Designing a minibinder against GrpE

The surface covered in this design run lies on the nucleotide exchange factor GrpE from Bacillota. It is a helical face where aromatic and aliphatic side chains sit among charged and polar ones.

Target sequence: MKMNKRIQYRQMENLLKKMNEKIDSQNRKIESQSEILQEFIGLLNAKQREGEDFEKFLRELALWREDVASYLTANEQEEQSHLIFKRLDSIFEEMGVKIHITKENSAFDSKIHEVIDIVETEEEEKHARIAKSIRNGYEYHGKILLKEMVAGYKYTGGD

The starting minibinder, 67 residues long: MDEFREAFSELGDDFPADAGDQLIDLIFRAALLGRIPSELRQELVAIAALFYAVSRRRRRRRRRRRR

Structure prediction before any mutation:
Amino acid sequence: MKMNKRIQYRQMENLLKKMNEKIDSQNRKIESQSEILQEFIGLLNAKQREGEDFEKFLRELALWREDVASYLTANEQEEQSHLIFKRLDSIFEEMGVKIHITKENSAFDSKIHEVIDIVETEEEEKHARIAKSIRNGYEYHGKILLKEMVAGYKYTGGD
Amino acid sequence: MDEFREAFSELGDDFPADAGDQLIDLIFRAALLGRIPSELRQELVAIAALFYAVSRRRRRRRRRRRR
Repeated sequence: MKMNKRIQYRQMENLLKKMNEKIDSQNRKIESQSEILQEFIGLLNAKQREGEDFEKFLRELALWREDVASYLTANEQEEQSHLIFKRLDSIFEEMGVKIHITKENSAFDSKIHEVIDIVETEEEEKHARIAKSIRNGYEYHGKILLKEMVAGYKYTGGD
Repeated sequence: MDEFREAFSELGDDFPADAGDQLIDLIFRAALLGRIPSELRQELVAIAALFYAVSRRRRRRRRRRRR
């Protein structure tokens, strides 16, 4: 009985030693895999940032275009720049940007429109419909870069 | 392009002085991203050059008026 215990202790010690060696080997493998995964996550984050930076560029170019257009409209000089904006809008479309200019009496959609002005109307059927487009909307790959700014109709009852 | 320059020469003193500089800065960012076709970038540069020339002429007229 005691001799069997001494042999069992040595066998147990050898098994534990082998288990520890295997655990150490697995830990080193886990560490290496973790390092590779961290590098891959870093590459994915860099690619995502490049996409976000391009969207930011597109948004800023659209803002620039609208700021200049607003200045020219305010100074009654919009016609002098028509060709340049036509070409710039063409460039937006070639880059995959969809330009939103909503026609009068269209339905309001809070996902793509922002109401910044009110036009009173005596026609009840126009209430809450779009009266005019004030600033173009811009969309890139299904994402709204800039909401279109619009004026909305408000029915006043005619009195 | 000459009709375009003529139209811009008639703009008042209130034209944004930095419009061309702003567009050039945006084009530089696009060049760093490498995602705009060269032909489209060249067209943006041509547009920027027109606004830049107008912006510079207005700054120079303002300096002479301050004398």

All structures and outcomes described here were computed, so they are plausible predictions that no measurement has verified.

At the start, the binder's second helix lay along GrpE's Phe57, Trp64 and Tyr71, while its third helix covered GrpE's Ile84 and Ile91. A script chose the swaps, making each candidate from the current lead, the best design up to that point.

1. Phe15→Val/Phe51→Arg was predicted to destabilize the complex. In the starting binder, Phe15 in helix 2 rested on GrpE's Tyr71 and Leu72, and Phe51 in helix 3 on its Trp64, Val68 and Ile84. The candidate could not be placed reliably, but shrinking one ring and replacing the other with a charge plausibly cost hydrophobic packing.

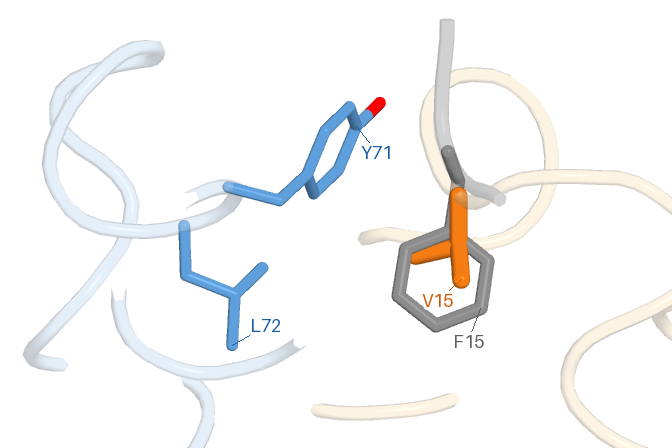
Phe15→Val overlaid on the earlier pose near GrpE's Tyr71 and Leu72, with the old side chain gray, the new one orange and target residues blue. Here and below, any dashes link polar atoms that lie close in one sampled model; the text follows the consensus of the predictions, so the two can differ.

2. With Ala7→Phe/Ala30→Leu, the predicted effect was destabilizing. The binder's Ala7 in helix 1 had only grazed GrpE's Gln80, while Ala30 in helix 2 sat against the target's Phe57. No dependable arrangement emerged for the candidate. One or both sites may have lacked room for a larger side chain.

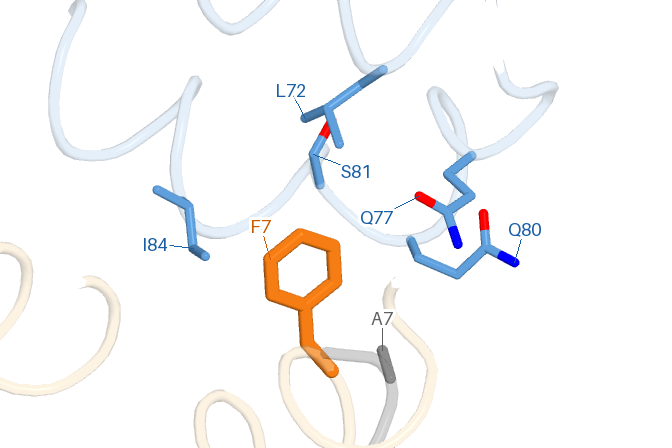
Ala7→Phe with GrpE's Gln77, Gln80 and Ile84.

3. The single swap Asp14→Arg was predicted to destabilize the complex. It reversed the charge of a binder loop residue that had no lasting contact with GrpE. The new binding geometry was uncertain, and the contacts did not explain the loss.

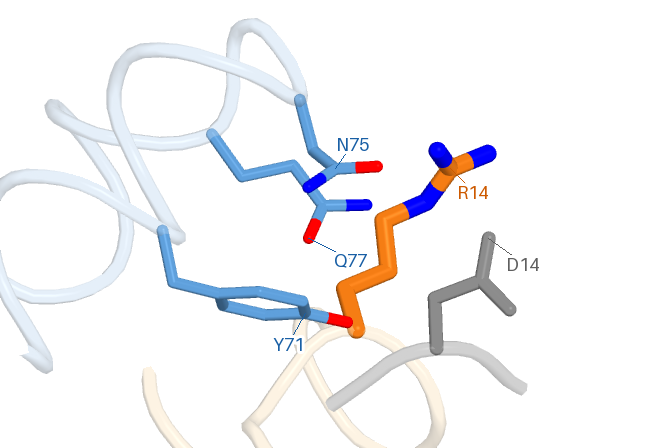
Asp14→Arg overlaid on the earlier pose, with GrpE's Tyr71, Asn75 and Gln77.

4. Leu26→Ile/Leu50→Trp was predicted to stabilize the complex and became the current lead. In helix 2, Ile26 kept the leucine's contacts with GrpE's Phe57 and Glu60 but traded Leu61 for Trp64. In helix 3, where Leu50 had no regular partner, the broad tryptophan ring reached the target's Gln80, Ser81 and Ile84. The binder also shifted, bringing its Phe8 onto GrpE's Asp67 and Val68, and its Ile47 onto GrpE's Leu88. The wider coverage probably helped, though neither swap was tested alone.

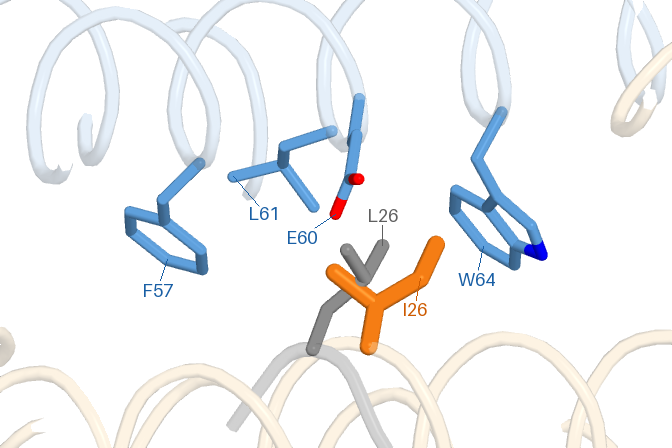
Leu26→Ile with GrpE's Phe57, Glu60, Leu61 and Trp64.

5. Asp2→Glu left predicted stability about the same and was not kept. The binder settled somewhat differently, but neither acidic side chain, in the loop at its N-terminus, held any consistent contact with the target.

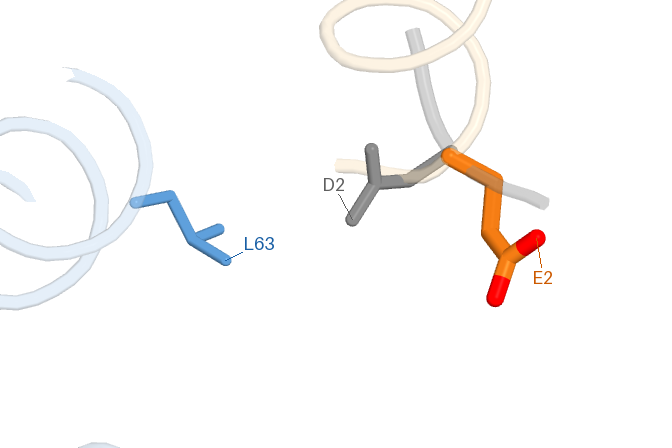
Asp2→Glu with GrpE's Leu63.

6. For Arg57→His, the prediction was a destabilized complex. The binder's Arg57, in helix 3, had not steadily engaged GrpE, and the histidine version could not be positioned with confidence. The contacts offered no explanation.

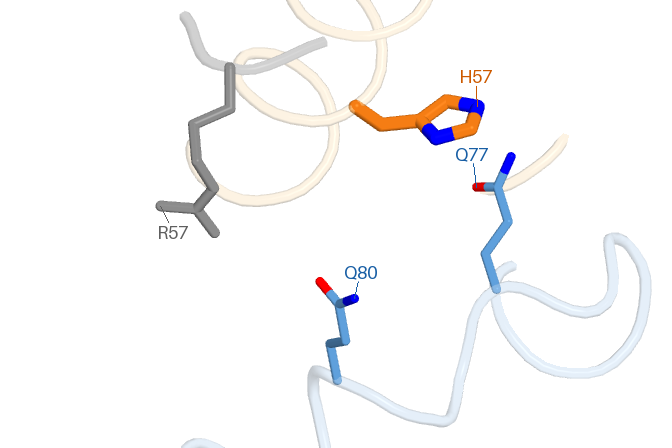
Arg57→His overlaid on the earlier pose, with GrpE's Gln77 and Gln80.

7. Phe15→Ile/Leu40→Arg was predicted to destabilize the complex severely. In the current lead, Phe15 covered GrpE's Val68, Tyr71 and Leu72, and Leu40 in helix 3 met the target's Met95. The candidate gave no trustworthy placement. Losing the ring, putting a charge beside methionine, or both could have been responsible.

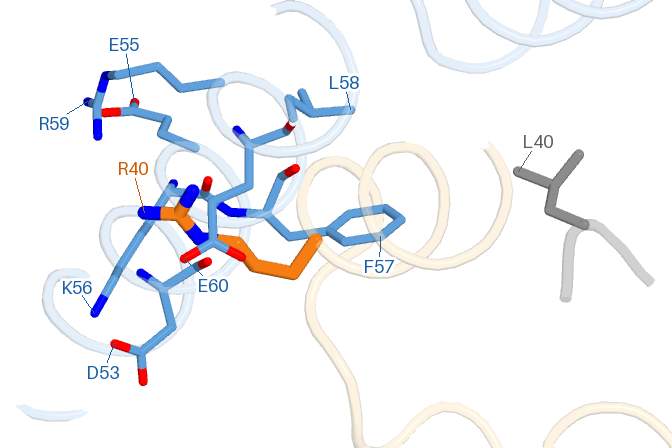
Leu40→Arg overlaid on the earlier pose, with GrpE's Asp53 through Glu60.

8. Arg5→Met/Phe51→Tyr brought a large predicted destabilization. The binder's Arg5 in helix 1 had no persistent partner, whereas its Phe51 nestled against GrpE's Trp64 and Val68. Tyrosine adds a hydroxyl that is costly to bury without a hydrogen bond, but with paired swaps and an unresolved binding mode, that remained only a possible cause.

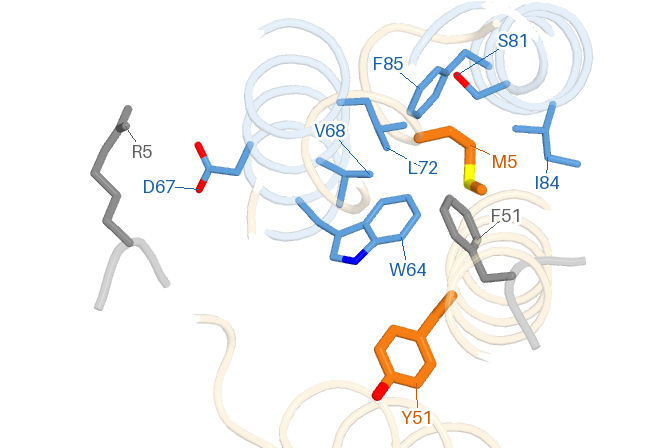
Phe51→Tyr and Arg5→Met overlaid on the earlier pose, with GrpE's Trp64, Asp67, Val68 and Ile84.

9. Together, Ala19→Leu/Arg29→Pro were predicted to destabilize the complex greatly. Both sat in helix 2, where the backbone of Ala19 had hydrogen-bonded to GrpE's Trp64 and Arg29 had formed a salt bridge with GrpE's Glu60. Proline cannot make that bridge and tends to break helices, while leucine might have crowded the tryptophan. The modelled structure was too uncertain to tell.

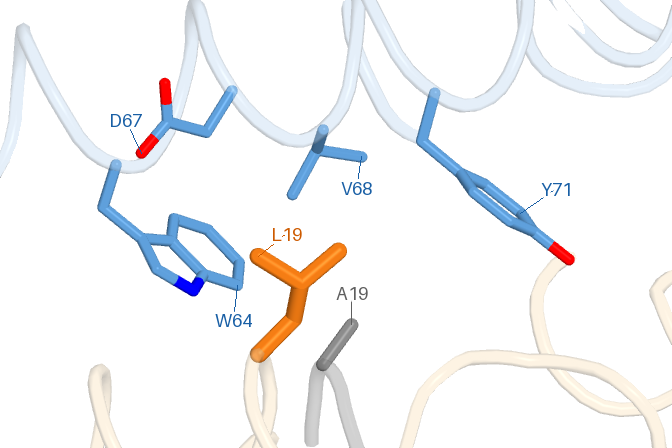
Ala19→Leu with GrpE's Trp64, Asp67, Val68 and Tyr71.

10. Glu43→Leu/Phe51→His was strongly destabilizing in the prediction. Glu43, in binder helix 3, had leaned on GrpE's Ile91, close to the like charge of its Glu94. Leucine would remove that repulsion, yet no convincing fit was found. The more polar histidine may have been a poor partner for the target's Trp64 and Val68, in keeping with the other candidates that replaced Phe51.

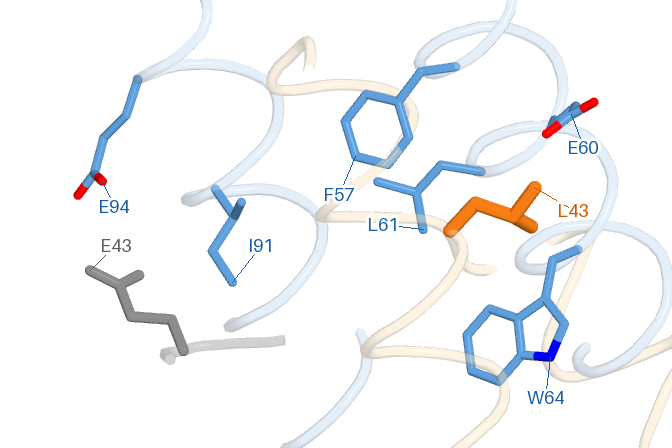
Glu43→Leu overlaid on the earlier pose, with GrpE's Phe57, Trp64, Ile91 and Glu94.

11. Pro16→Tyr was predicted to stabilize the complex greatly, and this candidate took over as the current lead. The proline, early in helix 2, had made no sustained contact. Tyrosine lay against GrpE's Leu72 and hydrogen-bonded to its Gln77, so a ring with a polar tip appeared well suited to this mixed patch. Elsewhere, the binder's Leu44 gained contact with GrpE's Phe57, while its Phe8 lost touch with GrpE's Asp67.

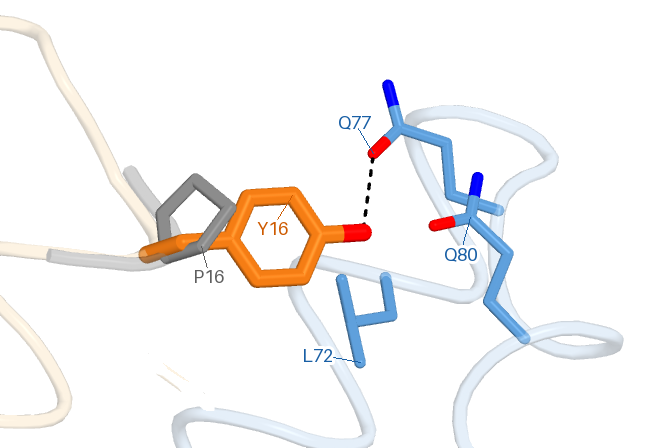
Pro16→Tyr with GrpE's Leu72, Gln77 and Gln80.

12. After Asp25→Arg, predicted stability was essentially unchanged, and the current lead stayed. Neither side chain at this helix 2 position engaged GrpE consistently, which probably explains why the charge reversal mattered so little.

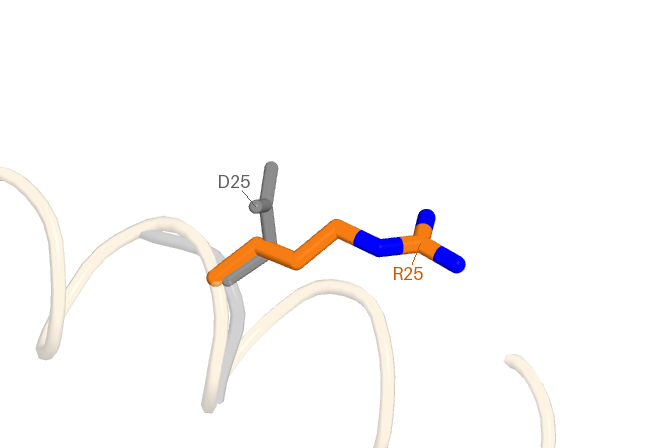
Asp25→Arg, with no target residue near enough to be drawn.

13. Glu43→Arg made no appreciable difference to predicted stability and was not carried forward. Arginine stayed against GrpE's Ile91 and replaced the like-charge pairing with its Glu94 by a salt bridge. The binder's Tyr16 also gained a hydrogen bond to the target's Gln80. These polar gains may have done little more than repay the cost of displacing water.

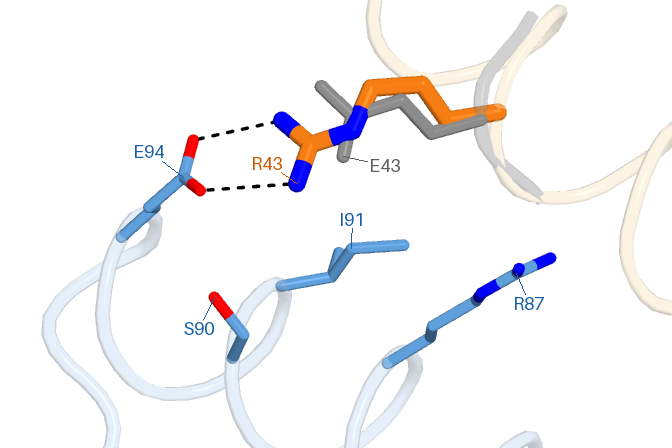
Glu43→Arg with GrpE's Arg87, Ser90, Ile91 and Glu94.

14. Arg35→Trp/Ile47→Phe was predicted to destabilize the complex sharply. In the binder's loop, Arg35 had touched GrpE's Glu50 and formed a salt bridge with its Asp53; tryptophan lay on Asp53 and Phe57 without the bridge. In helix 3, Phe47 kept the target's Leu88 but exchanged Ile84 for Trp64. The binder moved, parting its Leu33, Leu44 and Trp50 from GrpE's Asp53, Leu61 and Gln80, respectively. The added bulk may have pushed the surfaces out of register.

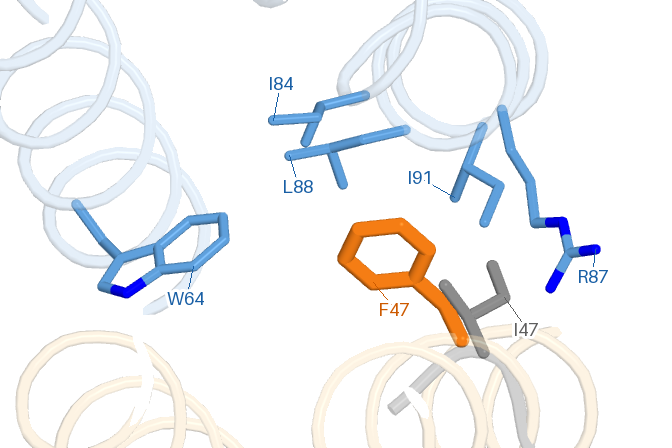
Ile47→Phe with GrpE's Trp64, Ile84 and Leu88, the old binder overlaid on the new pose.

15. With Ile26→Asn/Glu43→Asp, the modelled complex was heavily destabilized. Asn26 still met GrpE's Phe57 but lost the isoleucine's hold on Glu60 and Trp64. Asp43 kept the target's Ile91 and formed a salt bridge with its Arg87. As the binder shifted, its Leu40 reached GrpE's Glu94, but its Arg35 and Leu44 left GrpE's Asp53 and Phe57, respectively. A polar amide among aromatic rings seemed the likelier problem, though it was not isolated.

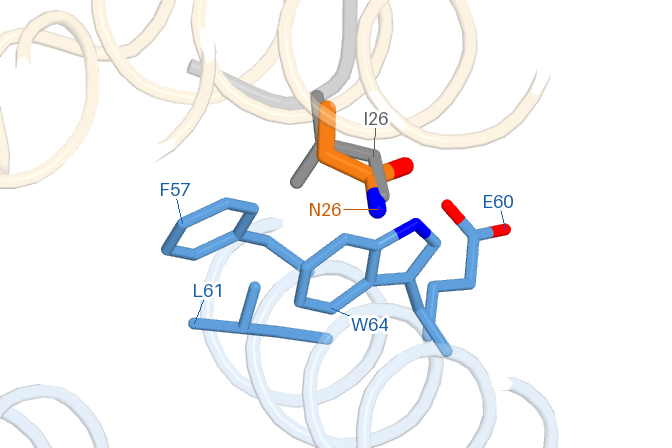
Ile26→Asn with GrpE's Phe57, Glu60 and Trp64, the old binder overlaid on the new pose.

16. On its own, Ile47→Met was predicted to destabilize the complex. Methionine retained GrpE's Ile84 and Leu88 and added its Arg87. The binder's Glu43 left the target's Glu94 for a salt bridge with Arg87, and its Tyr16 hydrogen-bonded to GrpE's Gln80, but its Leu44 came off GrpE's Ile91. That lost packing, or the cost of ordering a flexible side chain, may have outweighed the gains.

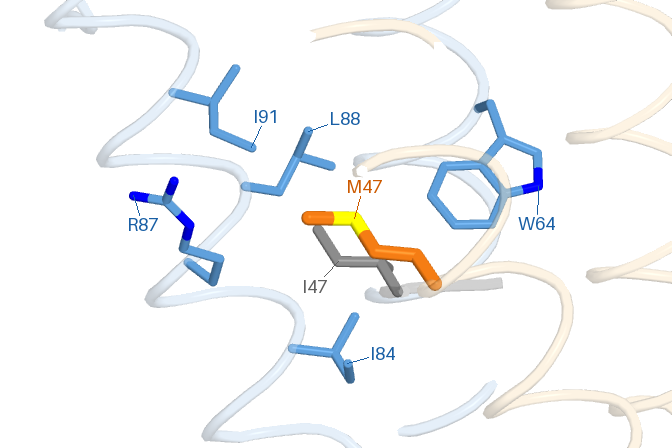
Ile47→Met with GrpE's Ile84, Arg87, Leu88 and Ile91.

17. Gln22→Val/Glu43→Lys had a destabilizing predicted effect. Val22 in helix 2 pressed on GrpE's Trp64, which glutamine had only brushed, and Lys43 kept the target's Ile91 while pairing with its Glu94. The binder's Phe8 regained GrpE's Asp67, and its Tyr16 hydrogen-bonded to GrpE's Gln80. These gains did not account for the result; valine's low helix propensity was one possible cause.

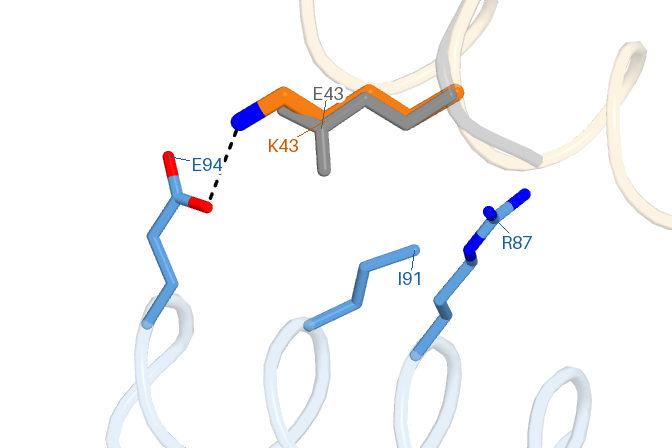
Glu43→Lys with GrpE's Arg87, Ile91 and Glu94.

18. Phe28→Glu/Arg35→Leu was predicted to stabilize the complex and became the current lead. Position 28 in helix 2 had no settled target contact before or after. Leu35 gave up the arginine's contact with GrpE's Glu50 and its salt bridge to Asp53, resting instead against Asp53 and Phe54. The binder's Leu44 lost the target's Phe57 and Leu61. Either the new nonpolar contact in the loop or the removal of an unused hydrophobic ring could have helped.

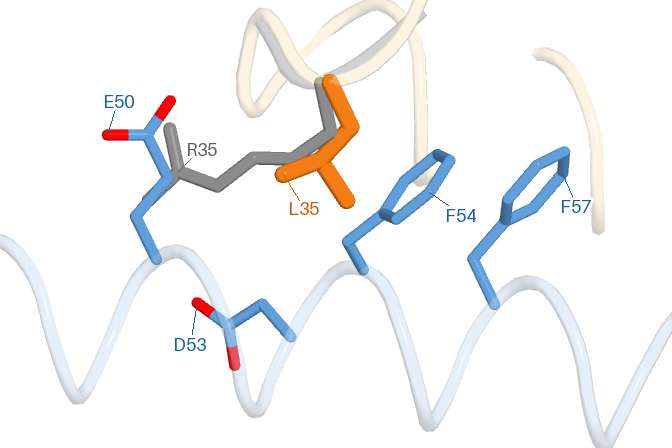
Arg35→Leu with GrpE's Glu50, Asp53, Phe54 and Phe57.

Candidate 18 was the best design overall, carrying Pro16→Tyr/Leu26→Ile/Phe28→Glu/Arg35→Leu/Leu50→Trp. Its complex was predicted to be far more stable than the starting one, and its interface was modelled with confidence.

Final sequence: MDEFREAFSELGDDFYADAGDQLIDIIERAALLGLIPSELRQELVAIAAWFYAVSRRRRRRRRRRRR

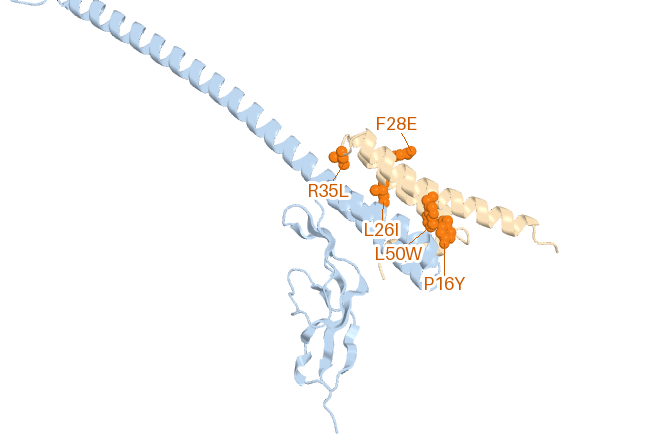
The whole final complex, with GrpE pale blue, the binder pale orange and the side chains that differ from the start as orange spheres.

The predictions favored a binder with a closely fitted hydrophobic center. Phe15 covered GrpE's Val68, Tyr71 and Leu72, and Phe51 met its Trp64 and Val68. Branched aliphatic side chains suited binder position 26, over the target's Phe57 and Trp64, and position 47, over its Ile84 and Leu88. Small alanines remained at binder positions 19 and 30, along with Arg29 for the salt bridge to GrpE's Glu60.

Around that center, they favored aromatic side chains that extended the interface. The clearest case was the binder's Tyr16, against GrpE's Leu72 and Gln77. Trp50 on the target's Gln80, Ser81 and Ile84, and Leu35 on its Asp53 and Phe54, each had support only as half of a pair.

The predictions argued against methionine at binder position 47 and showed no benefit from arginine at 43, despite its new salt bridge. On the weaker evidence of paired swaps, they also discouraged replacing the binder's Phe15 or Phe51, placing polar or charged groups at 26 or 40, adding bulk at 19, 30 or 47, and putting proline at 29 within helix 2.